# Shaping a helical minibinder against a thioredoxin domain

The target was a thioredoxin domain-containing protein from Planctomycetota, possibly one domain of it: MADFKFLDAESLDTHLTTTAGLQLVHFGSSLVTSCNFMRRSLSIISPEFQGDLQMIEIELQLTQVEVVQRFQVRSLPTILIFKGDQIVERLERILLPAELRQFLQDTVSFHTEPGIVPKPKDQESSS

The starting design was a 94-residue minibinder with four helices: SEEIDEELKELLKLLKRRGGKKLDKEDREEVAKIGGRMIRRDVKEMFEEGFTAKEVLKILKDFKPRLKIENPELAEIVEEEVEEAIREVERRAQ

Structure prediction before any mutation:
Amino acid sequence: MADFKFLDAESLDTHLTTTAGLQLVHFGSSLVTSCNFMRRSLSIISPEFQGDLQMIEIELQLTQVEVVQRFQVRSLPTILIFKGDQIVERLERILLPAELRQFLQDTVSFHTEPGIVPKPKDQESSS
Amino acid sequence: SEEIDEELKELLKLLKRRGGKKLDKEDREEVAKIGGRMIRRDVKEMFEEGFTAKEVLKILKDFKPRLKIENPELAEIVEEEVEEAIREVERRAQ
């Protein structure tokens, strides 16, 4: 059974502030081919991250565009990974499942290791 | 803000038509144009990211618009655009 959770966008802030651990939020739409693929890929790999990363799907609704803009979601699919209310990773491109798995493994390793103080360099990225 | 990407603006136009309402001729033409552009953009990005034609075809064939889109007229139009995209990728793969 996948640990994939569906939330409406209005519930996201409360969820992030009341839930411990890394939270992956996939902003997508069932109208978009790449989003369907990314959601399926996440659902397939999500059991491997149980306990390390919770996965959340937000299906974009017409009434929720302003909420999505608050997180600077400019295109779909977009994955944001949160630690508390802070965005720690942003992925705005489509990946094959093996690449997606590697990205998530690296993210979990980097943001849950002791003594981590990320260097203030090229951080979020659109590359 | 005015910085909503054009891609999201196009998606909003399709979202307005999810409710099962009949589409007039102008709506049908606009939906086909937008749907086609969205699908072609996805295919282009997949190839740029190194997906093979075989992988792209699987993604397109798994999309199933009639299972994802509540408005049957919208679903039919999107399905036609997906099928055209499949044919284009199949030609590329040969």
């Amino acid at each position: 059974m996948a640990d994939f959770k569906f939330l409406d966008a209005e519930s996201l802030d409360t969820h992030l502030t009341t839930t411990a651990g890394l939270q992956l939020v996939h902003f997508g739409s069932s109208l978009v081919t790449s989003c369907n693929f990314m959601r399926r890929s996440l659902s397939i790999i999500s059991p491997e991250f149980q306990g390390d990363l919770q996965m959340i799907e937000i299906e974009l609704q017409l009434t929720q565009v302003e909420v999505v803009q608050r997180f600077q979601v400019r295109s779909l699919p977009t994955i944001l990974i949160f630690k508390g209310d802070q965005i720690v990773e942003r992925l705005e491109r489509i990946l094959l499942p093996a690449e997606l798995r590697q990205f998530l493994q690296d993210t979990v390793s980097f943001h849950t290791e002791p003594g981590i103080v990320p260097k203030p360099k090229d951080q979020e990225s659109s590359s | 803000s005015e910085e909503i990407d054009e891609e999201l603006k196009e998606l909003l136009k399709l979202l307005k038509r999810r409710g099962g309402k009949k589409l007039d001729k102008e709506d049908r033409e606009e939906v086909a144009k937008i749907g086609g552009r969205m699908i072609r953009r996805d295919v282009k990005e997949m190839f740029e990211e190194g997906f093979t034609a075989k992988e792209v075809l699987k993604i397109l064939k798994d999309f199933k618009p009639r299972l994802k889109i509540e408005n049957p007229e919208l679903a039919e139009i999107v399905e036609e655009e997906v099928e055209e995209a499949i044919r284009e990728v199949e030609r590329r793969a040969q």

The site centered on the target's S29–V32 loop and the following helix, which carried T33, S34, N36, F37, R39 and R40. On one side, the target's R93–L96 loop met the binder around the turn between helices 2 and 3. On the other, target L60, L62, V65, R74 and L76 met binder helix 1.

Every complex here was a computed model, and every binding outcome was a prediction, not a measurement. Each design added swaps to the baseline, the best design up to that point.

## The central loop and its flanks

The first swap was F63H in binder helix 3, where the phenylalanine rested against target L31, V32, T33 and N36. The design was predicted to bind worse. The histidine hydrogen-bonded to target T33 and N36 but left L31 and V32, suggesting that the new polar bonds did not repay the lost hydrophobic contact.

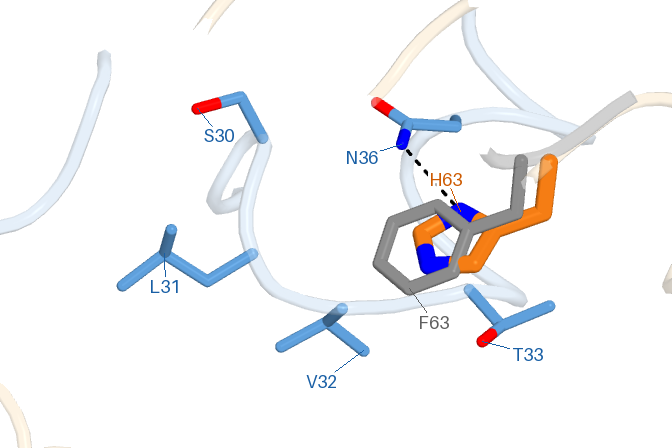
F63H beside target L31, V32, T33 and N36, with the old side chain gray, the new one orange and target residues blue. Dashes in these pictures mark polar contacts in a single prediction; the text goes by what most predictions agree on, which may be fewer bonds.

Next came M46Q + F63M + L74R. Binder M46 lay against target S34 and I94, binder F63 covered the central loop, and binder L74 grazed target L31. Predicted binding was far worse. The binder could not be placed reliably, so there were no new contacts to read, though altering two hydrophobic contacts at once was a plausible cause.

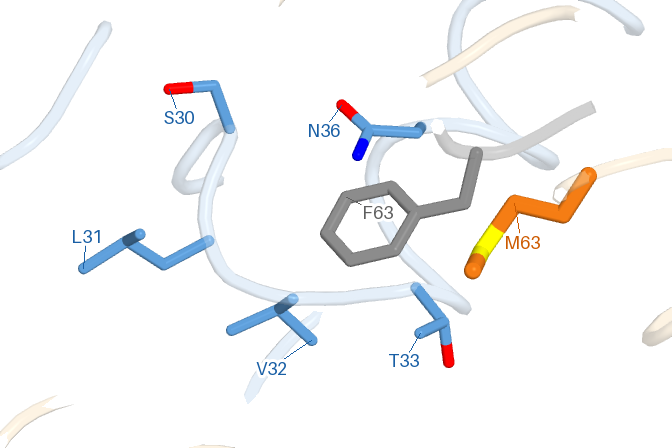
F63M with the target's S30–T33 stretch and N36.

E2P replaced a glutamate near the start of binder helix 1 that had no consistent target partner. This design was predicted to bind worse. The proline just reached target R74, while binder D5 lost that residue and binder I4 gained target V68. Proline restricts the backbone and may have changed how the helix tip sat.

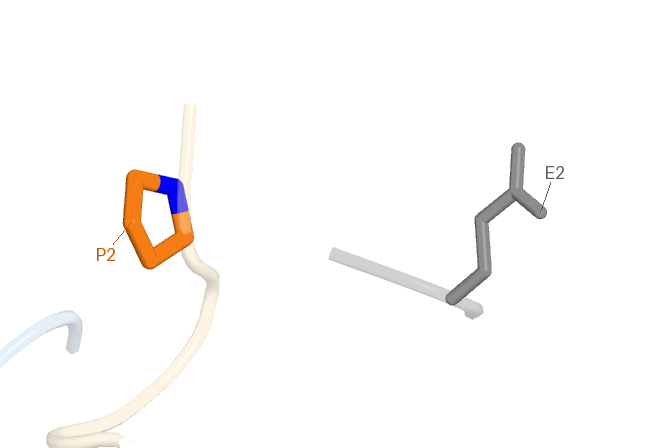
E2P, with the old binder overlaid on the new pose and no target residue near enough to draw.

In S1T + I39Q + F51D, binder S1 had no regular partner and I39 only brushed target T33, whereas binder F51 nestled among target F37, I94, L95 and L96. The prediction was for far worse binding, with no dependable pose. A carboxylate in that hydrophobic patch was the likeliest culprit, although it was not tested alone.

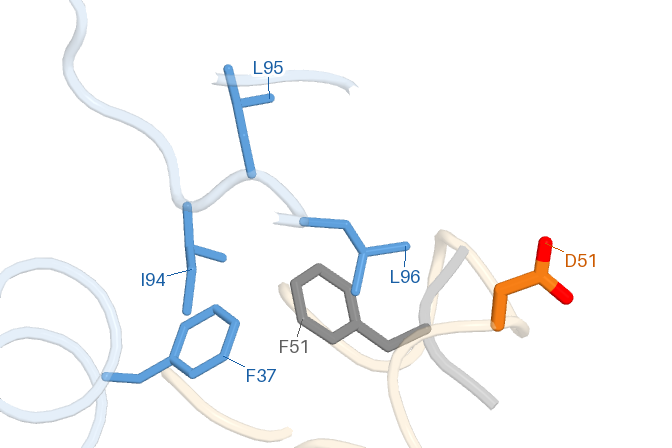
F51D overlaid on the earlier pose, beside target F37, I94, L95 and L96.

L74I changed the leucine in binder helix 4 that skimmed target L31. It was predicted to bind better and became the baseline. The isoleucine settled against target L31, as did binder L67, and binder E70 gained a salt bridge to target R39. Moving the side-chain branch nearer the backbone probably improved the fit while keeping the position hydrophobic.

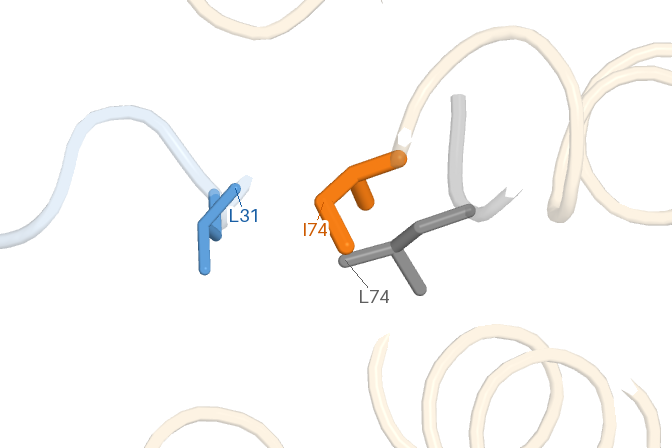
L74I next to target L31.

With I74 carried forward, the next design was E2D + E49L + F63L. Binder E2 now touched target R74, binder E49 formed a salt bridge with target R93, and binder F63 still covered the central loop. Binding was predicted to be far worse, and no trustworthy pose emerged. Losing either the salt bridge or the aromatic ring could have contributed.

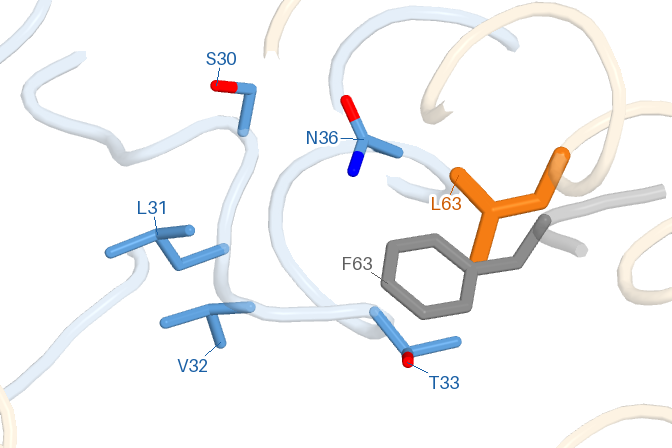
F63L alongside target L31, V32, T33 and N36.

F63H was then tried on this baseline, again replacing the ring that met target L31, V32, T33 and N36. Here it was predicted to bind far worse. The histidine kept only target T33, the binder shifted, and its E49 lost the salt bridge to target R93. The phenylalanine appeared to help hold the whole binder in register.

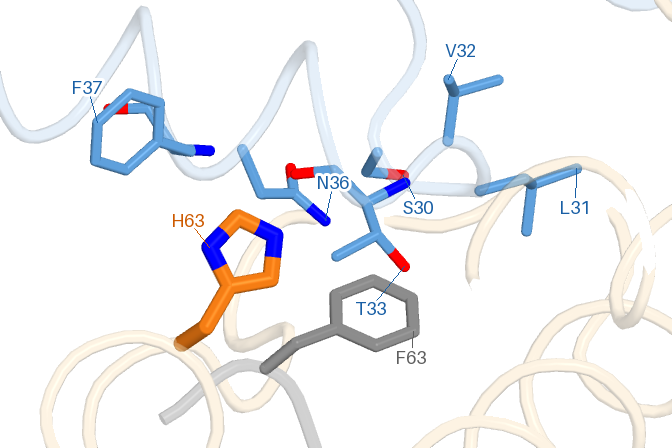
F63H with target S30–T33, N36 and F37.

## Helix 3 and the target's arginines

L8I + R66Y + E70M altered two helices. Binder L8 contacted target V73, R74 and L76. Binder R66 leaned on target N36 near the like charges of R39 and R40, and binder E70 touched target S30 and paired with R39. The design was predicted to bind far worse and had no reliable pose. Removal of the E70 charge was one possible cause among the three swaps.

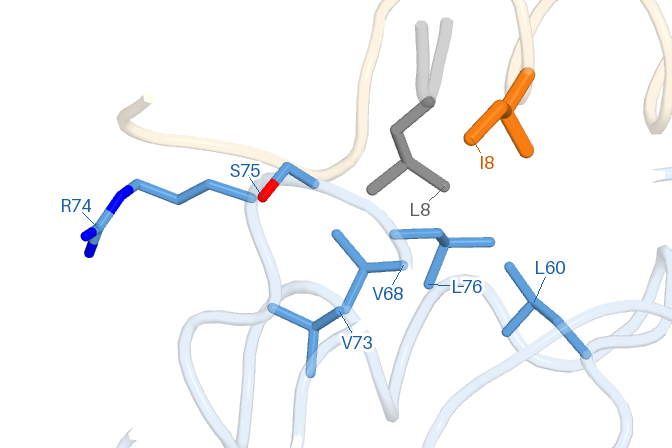
L8I overlaid on the earlier pose, among target L60, V68, V73, R74 and L76.

E3R + E55I + R66F replaced binder E3, which grazed target R74, binder E55, which rested on target L96, and again the arginine beside target N36. Modeled binding was far worse. The placement was too uncertain to show why, though this design shared the loss of R66 with the previous one.

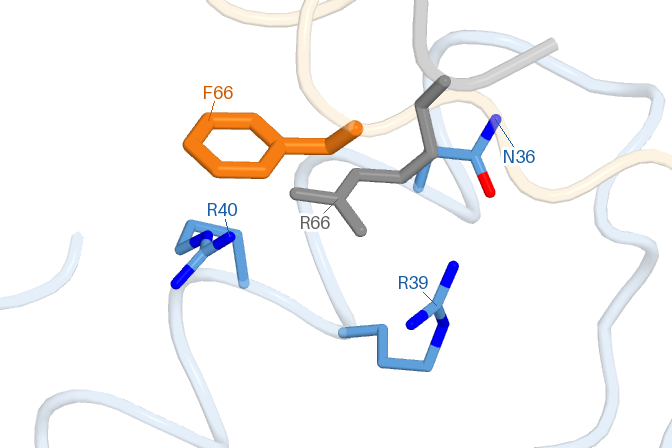
R66F near target N36, R39 and R40.

R66E on its own reversed the binder's charge beside target N36, R39 and R40. It was predicted to bind far worse. The glutamate found no lasting partner, binder M46 lost target I94, and binder L67 lost target L31. The arginine's reach to target N36 may have mattered more than any repulsion, and an opposite charge nearby did not guarantee a salt bridge.

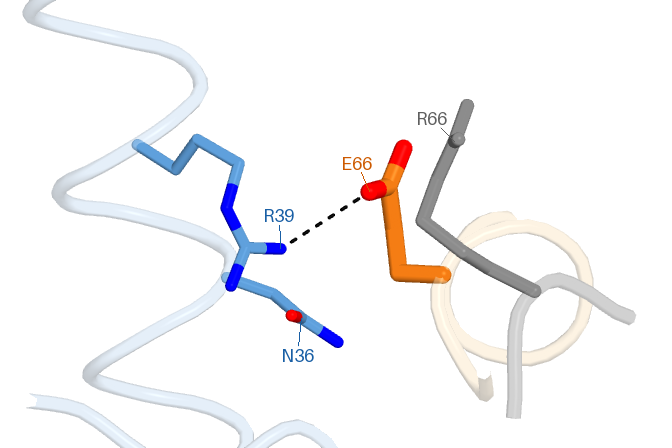
R66E near target N36 and R39, with the old binder overlaid on the new pose.

## Along helix 1

L11A shortened a binder leucine that lay against target L31. Predicted binding became far worse, and the model could not settle on a pose. Alanine suits a helix, so the likely problem was lost hydrophobic bulk, either at the interface or within the binder.

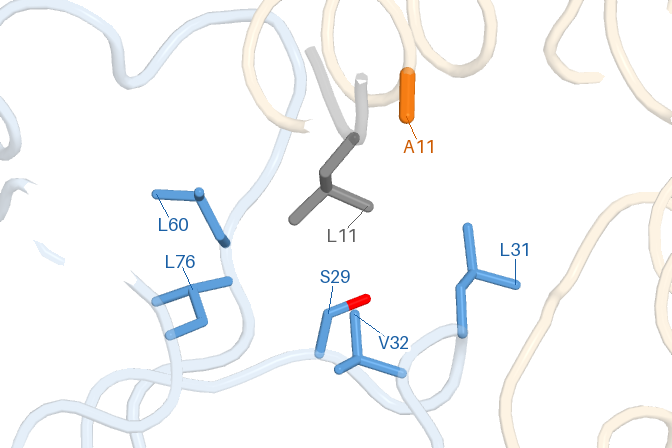
L11A overlaid on the earlier pose, with target S29, L31, V32, L60 and L76.

One turn along, L15Y replaced a binder leucine touching target Q61 and L62. The design was predicted to bind worse. The tyrosine hydrogen-bonded to target S29 and met L31, L60 and Q61, but left L62. Those contacts did not readily explain the decline, though burying the hydroxyl may have carried a cost.

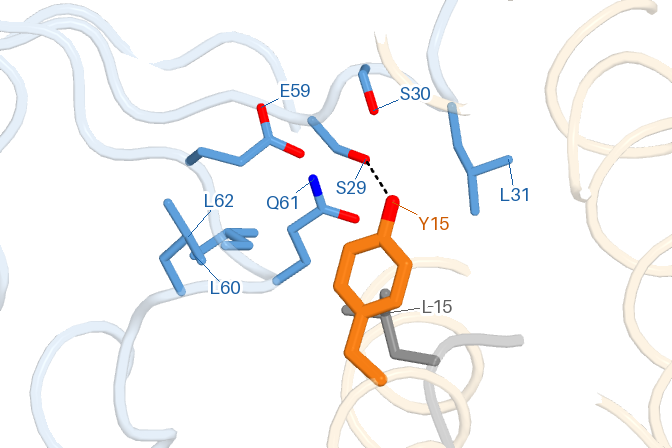
L15Y among target S29, L31, L60, Q61 and L62.

E3L changed the binder glutamate that only brushed target R74. The outcome was far worse predicted binding. The leucine made no persistent target contact, and the distant salt bridge from binder E70 to target R39 disappeared. Nothing local accounted for so large an effect.

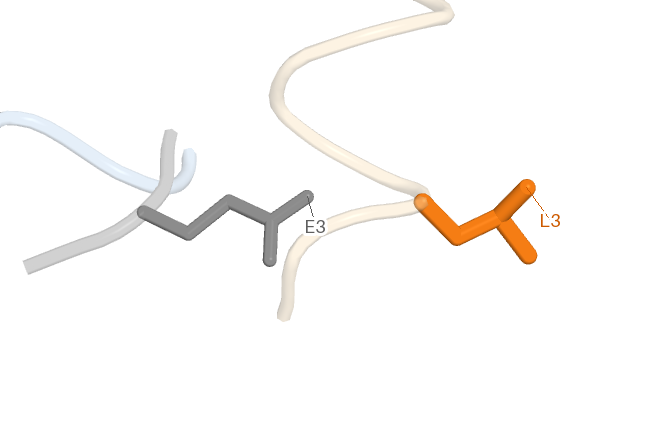
E3L, with the old binder superposed on the new pose and no target residue within drawing range.

In D5Y + K9L + D42S, binder D5 touched target S75 and shared a backbone hydrogen bond with R74. Binder K9 had no regular partner, and binder D42, in helix 2, hydrogen-bonded to target T33 and S34. This design was predicted to bind better, and all three swaps joined I74 in the baseline.

The tyrosine spread across target L60, R74, S75 and L76. Binder L9 lightly met target L62 and V65, and binder S42 only skimmed target V32, T33 and S34. Elsewhere, binder S1 gained a backbone hydrogen bond to target L76, while binder L11 lost target L31. A broad ring against leucines and an arginine was an attractive explanation, but no swap could be credited alone.

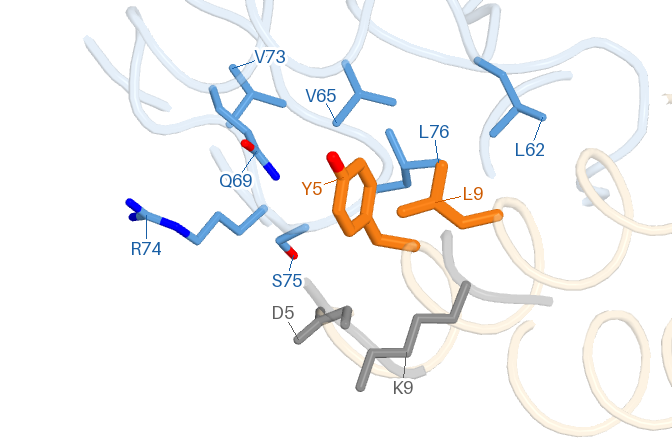
D5Y and K9L near target L62, V65, R74, S75 and L76, with the old binder overlaid on the new pose.

## Around target L76 and the R93–L96 loop

S42D + E45R + I59V restored the binder's aspartate beside target T33 and S34. It also changed binder E45, which grazed target I94, and binder I59, which sat on target F37. Binding was predicted to be worse. The aspartate regained hydrogen bonds to target S34, the arginine bonded to the backbone of target L76, and the valine kept target F37. However, binder Y5 lost target S75, binder L8 lost target L76, and binder M46 lost target S34. The added polar bonds may have come at the expense of packing.

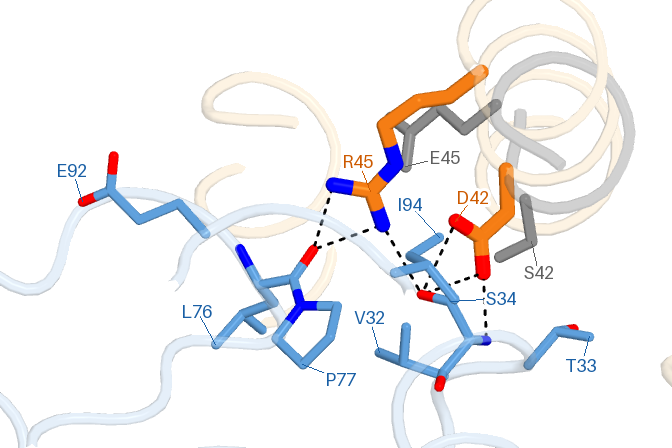
S42D and E45R with target T33, S34, L76 and I94.

S1K + I4F + F51L changed binder S1, backbone-bonded to target L76, binder I4, against target V32, and binder F51, among target F37, I94, L95 and L96. It was predicted to bind far worse, with no credible placement. Crowding at the helix tip or underfilling of the F51 patch could each have been responsible.

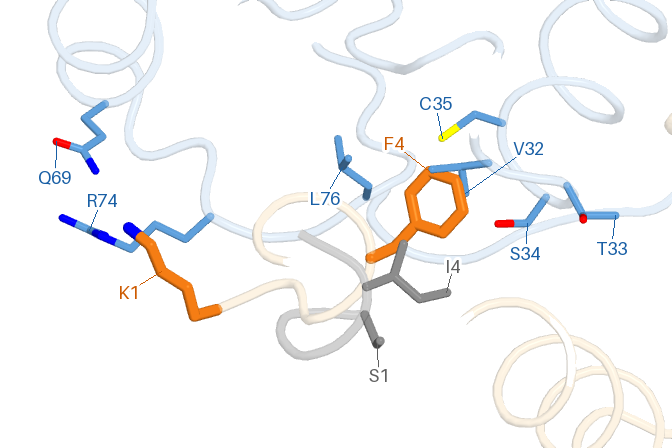
I4F and S1K overlaid on the earlier pose, near target V32, T33, S34, R74 and L76.

I4K + E49I + I59Q replaced the binder's contacts with target V32, with R93 and I94, and with F37, respectively. The model predicted far worse binding. The lysine bonded to the backbone of target L76, the isoleucine met target I94, L95 and L96, and the glutamine stayed on target F37. The salt bridge to target R93 was gone, as were the binder's S1 backbone bond and Y5 contacts with target S75 and L76. These losses probably outweighed the gains.

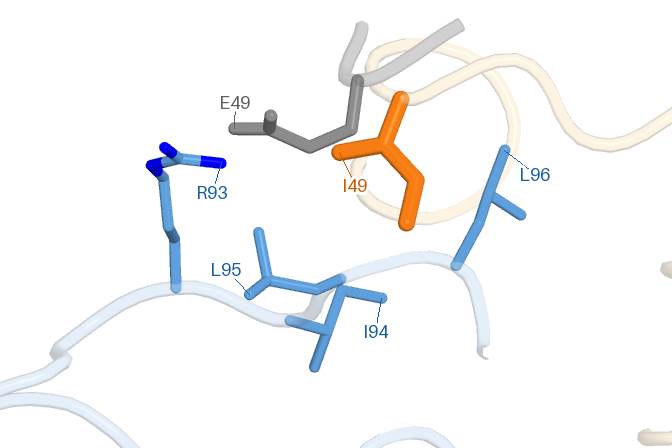
E49I beside target R93, I94, L95 and L96.

## The interface as a whole

The best design carried D5Y + K9L + D42S + L74I and was predicted to bind far better than the start, with a confidently modeled interface.

Its sequence was: SEEIYEELLELLKLLKRRGGKKLDKEDREEVAKIGGRMIRRSVKEMFEEGFTAKEVLKILKDFKPRLKIENPEIAEIVEEEVEEAIREVERRAQ

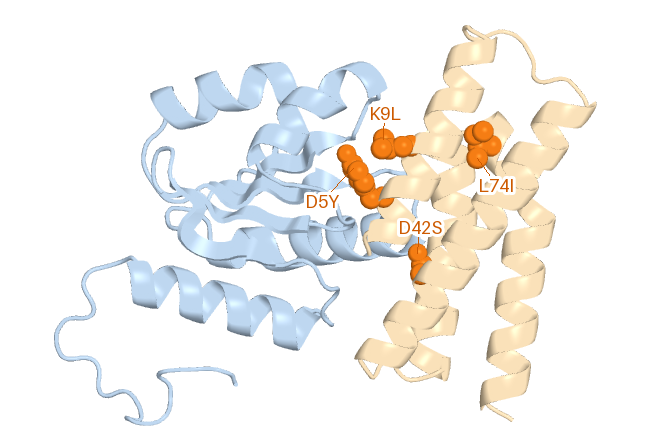
The final complex, with the target pale blue, the binder pale orange and side chains that differ from the start as orange spheres.

The predictions favored close hydrophobic cover of target L31 and V32, supplied by binder I4, L8, F63, L67 and I74. Single swaps supported phenylalanine over histidine at binder position 63, isoleucine over leucine at 74, and keeping the leucines at 11 and 15. They also favored keeping binder R66, despite its positive neighbors, and E2 and E3, despite their sparse contacts.

On the flanks, the evidence came from combined swaps and was less direct. The preferred models laid the binder's Y5 ring across target L60 and R74–L76, with leucine at binder position 9 and a small serine at 42. They covered the target's F37 and I94–L96 patch with the hydrophobic binder residues M46, F51 and I59, and paired binder E49 and E70 with target R93 and R39. The predictions argued against shrinking the hydrophobic anchors, making them polar or charged, removing those salt bridges, or trading close packing for extra hydrogen bonds.